Nanobody design against the thiamine biosynthesis protein ThiS

The starting design is a 125-residue nanobody that sits along an exposed strand of its target, ThiS from Desulfovibrionaceae, and reaches over to the end of a nearby helix. Every structure and binding outcome described here comes from prediction, and none has been measured.

Target sequence: MTEYTPPTITVRIQPEEQVVTMPRVKTVLQLLKKLEIRPGTALVARNGELLTPDREVLPNDELLVRKVTSSG

Starting nanobody: QVQLVESGGGSVQAGGSLRLSCAASGSTSGIRMRGWFRQAPGKEREGVAALNIRDGIEYYANSVKGRFTVSLDNAKNTVYLQMNSLKPEDTALYYCAASHSSLGDVSSAEKYDYWGQGTQVTVSA

Backbone model:
Amino acid sequence: MTEYTPPTITVRIQPEEQVVTMPRVKTVLQLLKKLEIRPGTALVARNGELLTPDREVLPNDELLVRKVTSSG
Amino acid sequence: QVQLVESGGGSVQAGGSLRLSCAASGSTSGIRMRGWFRQAPGKEREGVAALNIRDGIEYYANSVKGRFTVSLDNAKNTVYLQMNSLKPEDTALYYCAASHSSLGDVSSAEKYDYWGQGTQVTVSA
């Protein structure tokens, strides 16, 4: 019996060097909200291409989130 | 108010697997994060994995990526850490922890409100 599993995404977060696995969200803005990262304080990239907050997050995406302000 | 009890530790050869369990009891309805930390002799405690139990977001230290998986059994109020492809470097005392806050970080031990007593994992070459 085959069960459908909703897609996930993988996010590498810098500078903390953490790996996050989460259910897919629709947009980069929603991604940042779920990770509790204030928009405007991080850069998001897919394969080296910077993504604006309105860009779509794809099923099984592997994204990089680089925080531009160090946190303590 | 919240008690955490780990189990499932033990000894295994390198390449093996273990599953740790963390049962929670008490006033658990406000808990947002369940996490796993470890401490090897002579080293500082480090975060291993964490789960935001409201959103299903899983956080992992880079060193365990692809080998460890955190999960929750809501009915048993129990969080698991499935550890595969174990290495001698994974040998440590493993602690579970819980927090009322959503944490965007697996490494912030000081933000966890409740801690278990720990369970030993030993991986021999």

Residues are numbered sequentially along each chain, not by an antibody scheme. On the target, the site comprises the strand from E17 to P23, the helix residues K34 and L35, and the loop residues E16 and E36.

The nanobody pairs with that strand through backbone hydrogen bonds, from CDR2 residue E58 to target T21 and from framework residue Y60 to target V19. Also in CDR2, D55 forms a salt bridge with target K34, I57 packs against M22 and K34, and Y59 rests on V20. From the framework, N62 hydrogen-bonds to target R12 and K65 lies against V19. In CDR3, S102 hydrogen-bonds to target E36, D105 hydrogen-bonds to Q18 while sitting near E16, and V106 meets Q18 through both packing and a backbone hydrogen bond.

Each step makes a substitution in the current lead, the best design so far, and is compared with that lead.

Step 1. G104R puts a long, positively charged side chain on a CDR3 glycine that only grazes target Q18. The predicted effect is negative, and the starting design remains the current lead. The variant has no reliable modelled pose, so its contacts cannot be read. Arginine might seem a natural partner for the nearby target E36, but it may simply be too large for this spot.

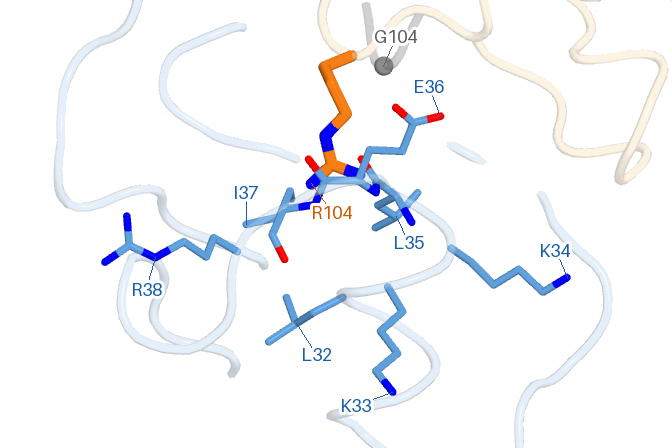
G104R laid onto the starting design's pose near target K34, L35 and E36, with the old side chain in gray, the new one in orange and target residues in blue. Each close-up shows one of several predicted models, with close polar atoms joined by dashes; the discussion ignores those that don't recur across predictions.

Step 2. G104T gives the same glycine, with its faint contact to target Q18, a short, branched side chain. This time the predicted effect is positive, and the variant becomes the current lead. T104 makes a backbone hydrogen bond to target Q18 and packs against E36. Elsewhere, nanobody N62 gains contact with target E17, while S102 loses its hydrogen bond to E36. Threonine probably fills a small gap and restricts a backbone that glycine leaves flexible, helping the loop hold its place against Q18.

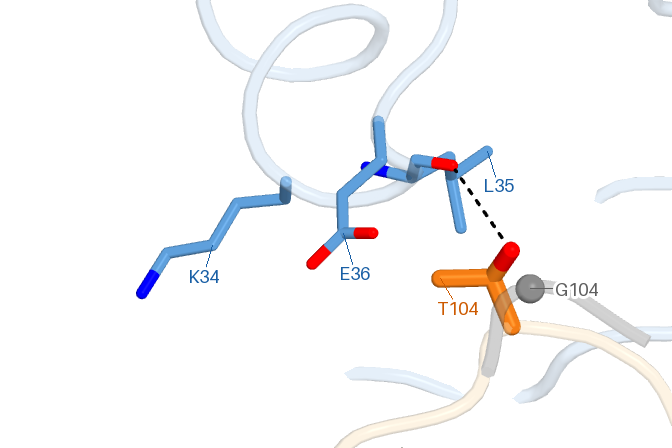
G104T with target K34, L35 and E36.

Step 3. I53V removes a methyl group from a CDR2 residue that has no consistent contact with the target. The predicted effect is strongly negative, so I53 stays. No dependable pose emerges, and direct contacts do not explain the loss. One possibility is that the isoleucine supports the shape of CDR2 from within the nanobody.

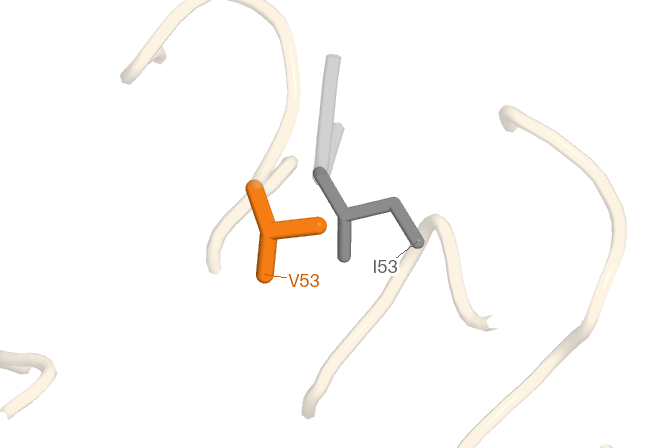
I53V, with no target residue close enough to be drawn.

Step 4. I57L replaces the CDR2 isoleucine that packs against target M22 and K34 with its isomer. The substitution has a large negative predicted effect and is dropped. Here too, the complex cannot be modelled with confidence. Leucine is similarly hydrophobic but branches one carbon farther from the backbone, which suggests that shape matters in the space between the target's strand and helix.

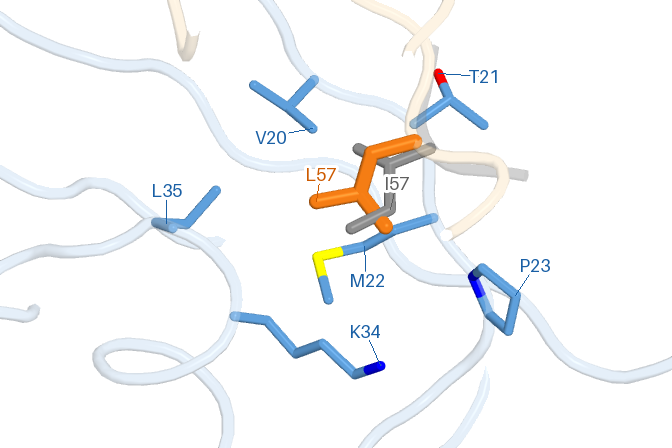
I57L with target V20 to P23, K34 and L35.

Step 5. L103V shortens a CDR3 residue that makes no lasting contact with the target. The predicted effect is positive, and V103 joins T104 in the current lead. The valine makes no lasting contact either, but its neighbor S102 recovers the hydrogen bond to target E36, and nanobody D105 is again close to the like-charged target E16. The benefit is probably indirect, with valine favoring a loop shape that presents S102 well.

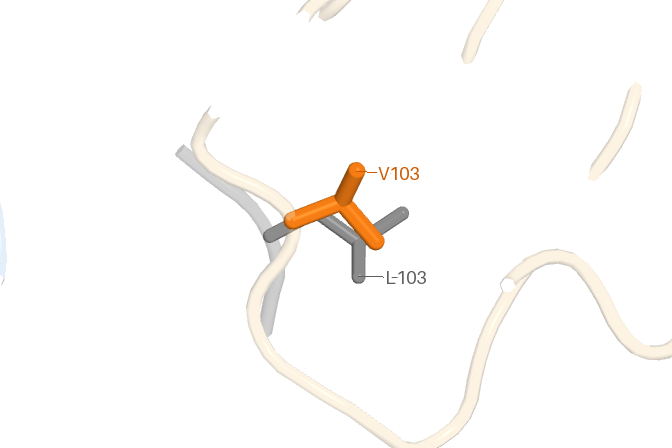
L103V, with no target residue near enough to show.

Step 6. I57T keeps the branching pattern of the isoleucine lying against target M22 and K34, in a smaller and more polar residue. Its predicted effect is negative, and the lead keeps I57. T57 still touches M22 but no longer packs on K34. Nanobody D55 regains a salt bridge with K34 that is absent from the lead, and T104 picks up target L35, yet these do not compensate. The likely cost is the lost nonpolar contact with the hydrocarbon stem of the lysine.

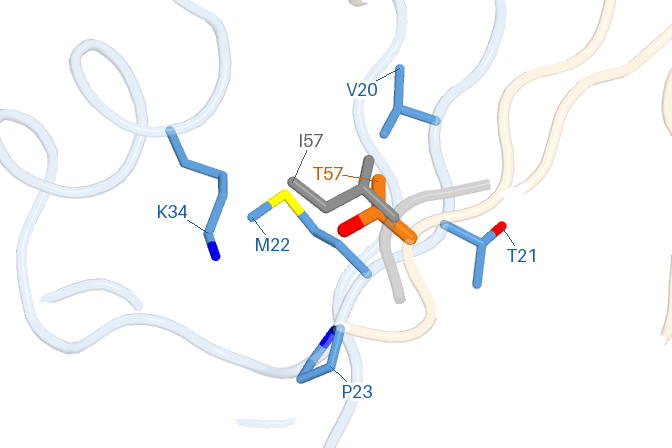
I57T with target V20 to P23 and K34.

Step 7. D105N exchanges the CDR3 aspartate near target E16 for an amide of nearly the same size. A positive predicted effect makes this variant the current lead. N105 packs against E16, and the close pairing of negative charges is gone. Because the shape changes so little, relief of charge repulsion is the most plausible reason.

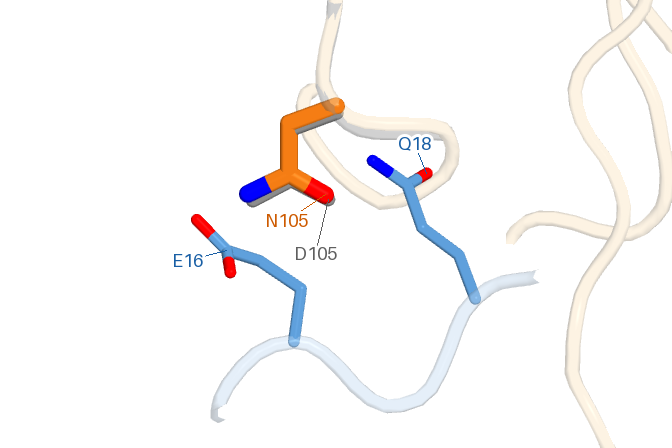
D105N with target E16 and Q18.

Step 8. Y59K puts a flexible, charged chain in place of the CDR2 tyrosine resting on target V20. The predicted effect is sharply negative, and the tyrosine is retained. K59 still packs on V20, so the identity of the contact does not account for the drop. A broad, rigid ring probably covers the valine better than lysine can, and without bringing a charge to a nonpolar surface.

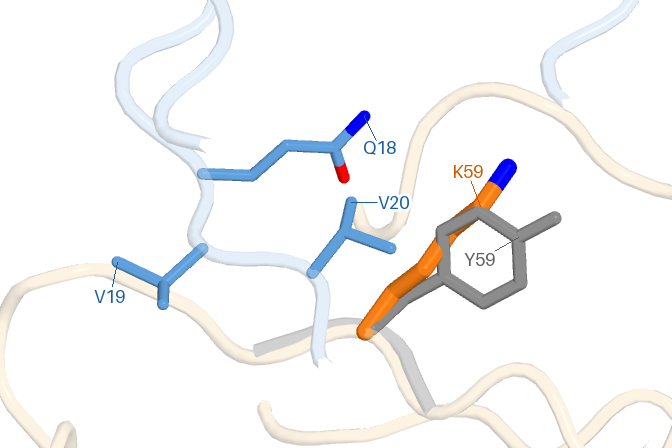
Y59K with target Q18, V19 and V20.

Step 9. D55E lengthens an acidic CDR2 side chain by one methylene. In the current lead, D55 only brushes target P23. The predicted effect is positive, and E55 is carried forward with V103, T104 and N105. The glutamate both packs against target K34 and forms a salt bridge with it. Aspartate makes that bridge in some models and not in others, so the added reach probably makes the pairing easier to maintain.

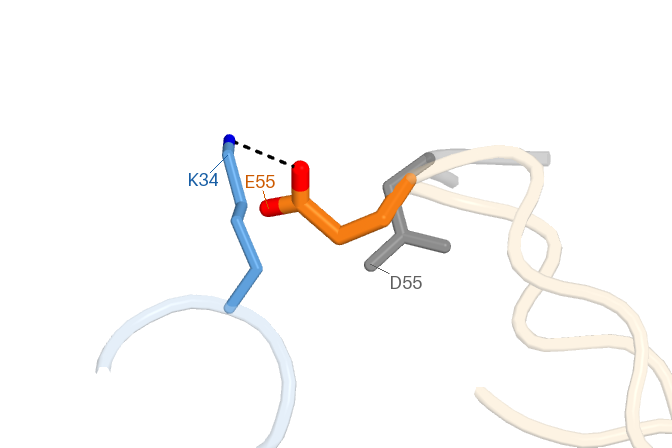
D55E with target K34.

Step 10. T104N substitutes another small polar residue for the CDR3 threonine, which packs on target E36 and makes a backbone hydrogen bond to Q18. The result is a large negative predicted effect, and T104 stays. N104 has only glancing contact with target Q18, L35 and E36, losing both the hydrogen bond and the firm packing. Glycine, arginine and asparagine all fare worse than threonine, which points to a need for a compact side chain branched next to the backbone.

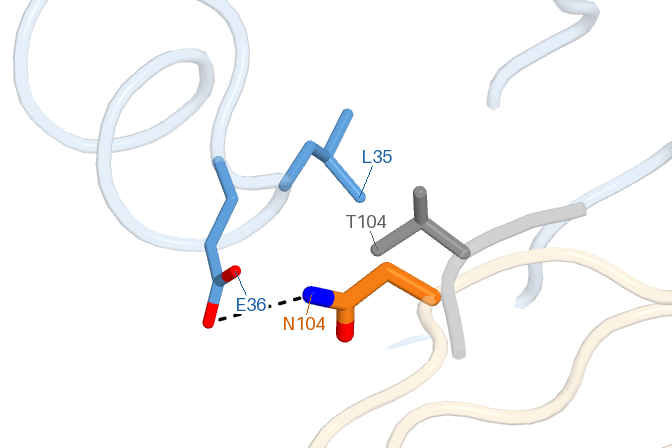
T104N with target L35 and E36.

Step 11. G56S adds a small side chain to a CDR2 glycine that skims target T21, M22 and P23. The predicted effect is neutral, so the current lead keeps its glycine. S56 packs against P23. There appears to be room for a serine, but the added contact brings no evident benefit.

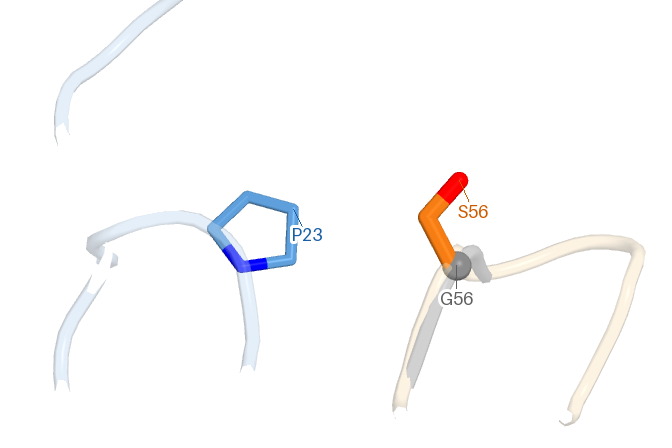
G56S with target P23.

Step 12. E58T changes the CDR2 glutamate that pairs with target T21 backbone to backbone and also packs against it. The predicted effect is negative, and the substitution is not kept. T58 preserves the backbone pairing and adds a hydrogen bond to the backbone of T21, but the packing is lost. The new bond evidently does not make up for whatever the longer, charged side chain provides.

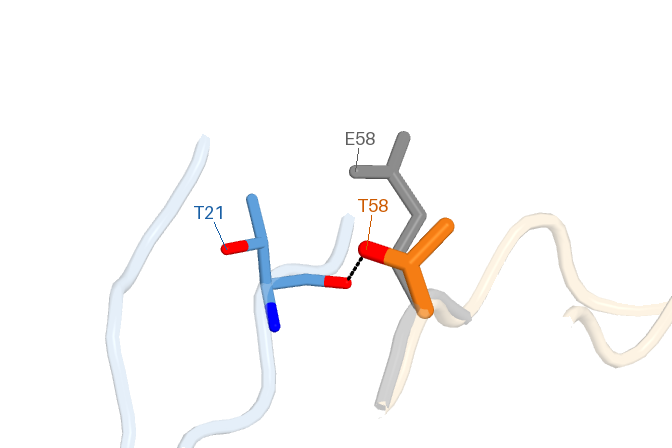
E58T with target T21.

Step 13. E58L tries a hydrophobic residue in place of that same glutamate, which lies against target T21 and shares its backbone pairing. For leucine the predicted effect is also negative, leaving E58 in the lead. L58 keeps both the pairing and the packing, so the contacts do not explain the result. Packing alone therefore cannot account for the preference at this position. Both replacements remove a negative charge, which may matter, although no salt bridge to the target is seen.

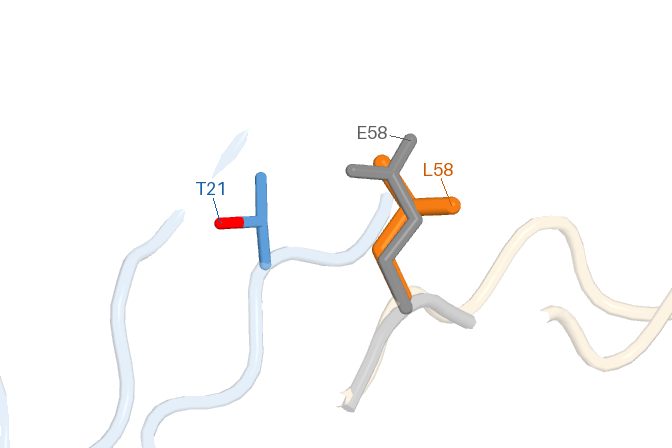
E58L with target T21.

Step 14. S108A removes the hydroxyl from a CDR3 serine with no regular target contact. The predicted effect is negligible, and the current lead is unchanged. A108 makes no regular contact either, and the hydroxyl seems to matter little for the shape of the loop.

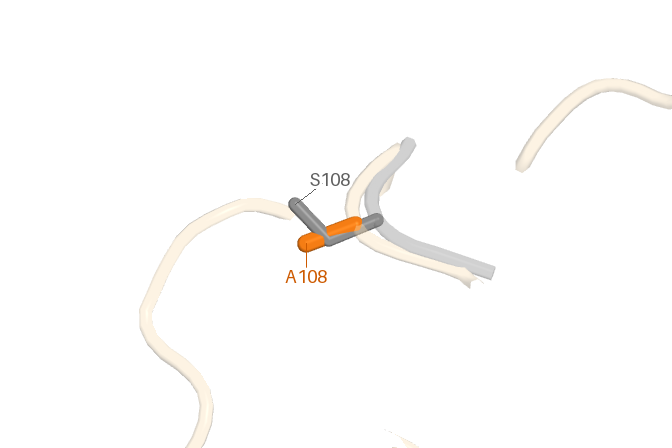
S108A, with no target residue within drawing range.

Step 15. I57T is repeated in a lead that now includes N105 and E55, with I57 still packed against target M22 and K34. In this setting the predicted effect is strongly negative, and I57 is again retained. T57 touches only M22, and nanobody S102 loses its hydrogen bond to target E36. The penalty is larger than in step 6, perhaps because this lead already has a salt bridge to K34 and cannot offset the loss by gaining it.

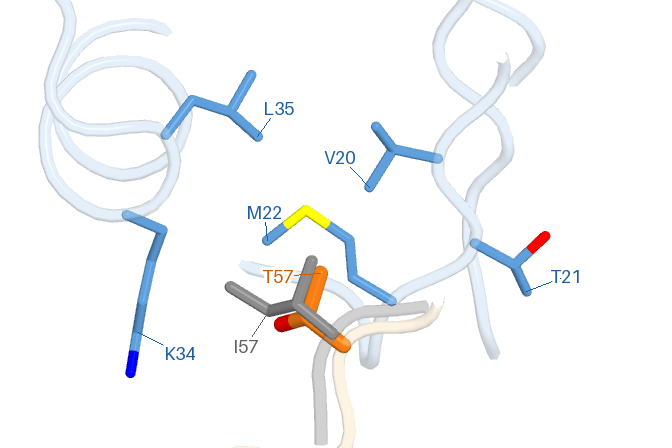
I57T with target V20, T21, M22, K34 and L35.

Step 16. I57S puts a still smaller polar residue in place of the isoleucine spanning target M22 and K34. The predicted effect is negative by a wide margin, and the lead stands. S57 keeps contact with M22 but not K34. Nanobody E55 also stops packing on K34, and S102 loses its bond to E36. Taken with the leucine and threonine variants, this suggests that the bulk and shape of isoleucine together help seat the nanobody against the end of the helix.

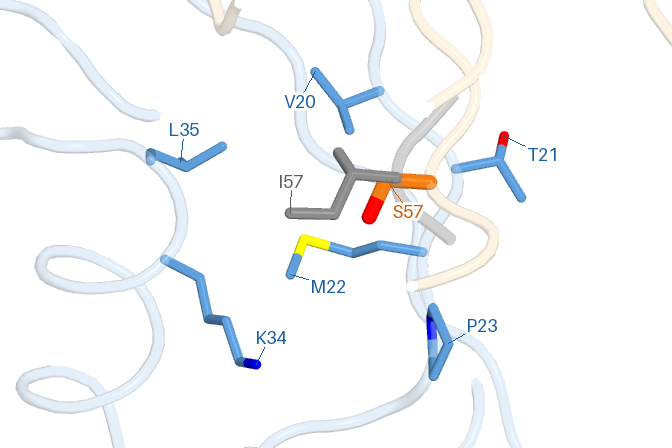
I57S with target V20 to P23, K34 and L35.

The best design overall is the lead from step 9, carrying D55E, L103V, G104T and D105N. It is predicted to bind far better than the starting design, and its interface is modelled with confidence.

Final nanobody: QVQLVESGGGSVQAGGSLRLSCAASGSTSGIRMRGWFRQAPGKEREGVAALNIREGIEYYANSVKGRFTVSLDNAKNTVYLQMNSLKPEDTALYYCAASHSSVTNVSSAEKYDYWGQGTQVTVSA

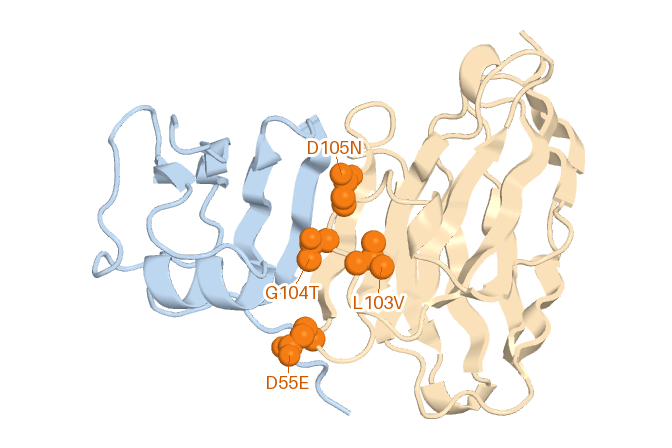
The final complex, with the target in pale blue, the nanobody in pale orange and the side chains that differ from the start as orange spheres.

The predictions favor a binder that pairs with the target's exposed strand and also grips the end of its helix. Nanobody E58 and Y60 supply the backbone pairing to target T21 and V19, with K65 against V19, and glutamate at 58 is preferred to threonine or leucine. Position 59 favors tyrosine's aromatic ring over target V20. Position 57 favors isoleucine between target M22 and K34, and position 55 an acid long enough to lie along K34 and pair with its charge.

In CDR3, the predictions favor a compact, branched threonine at 104, which joins V106 in making a backbone hydrogen bond to target Q18 and joins S102 in contacting E36. Position 105 does better with a neutral amide near target E16. Residues without steady target contact also count, with isoleucine preferred at 53 and valine at 103, while the small changes tried at 56 and 108 make little difference. The things to avoid are a negative charge beside target E16, arginine or asparagine at 104, lysine at 59, trimming I53, and shrinking or reshaping I57.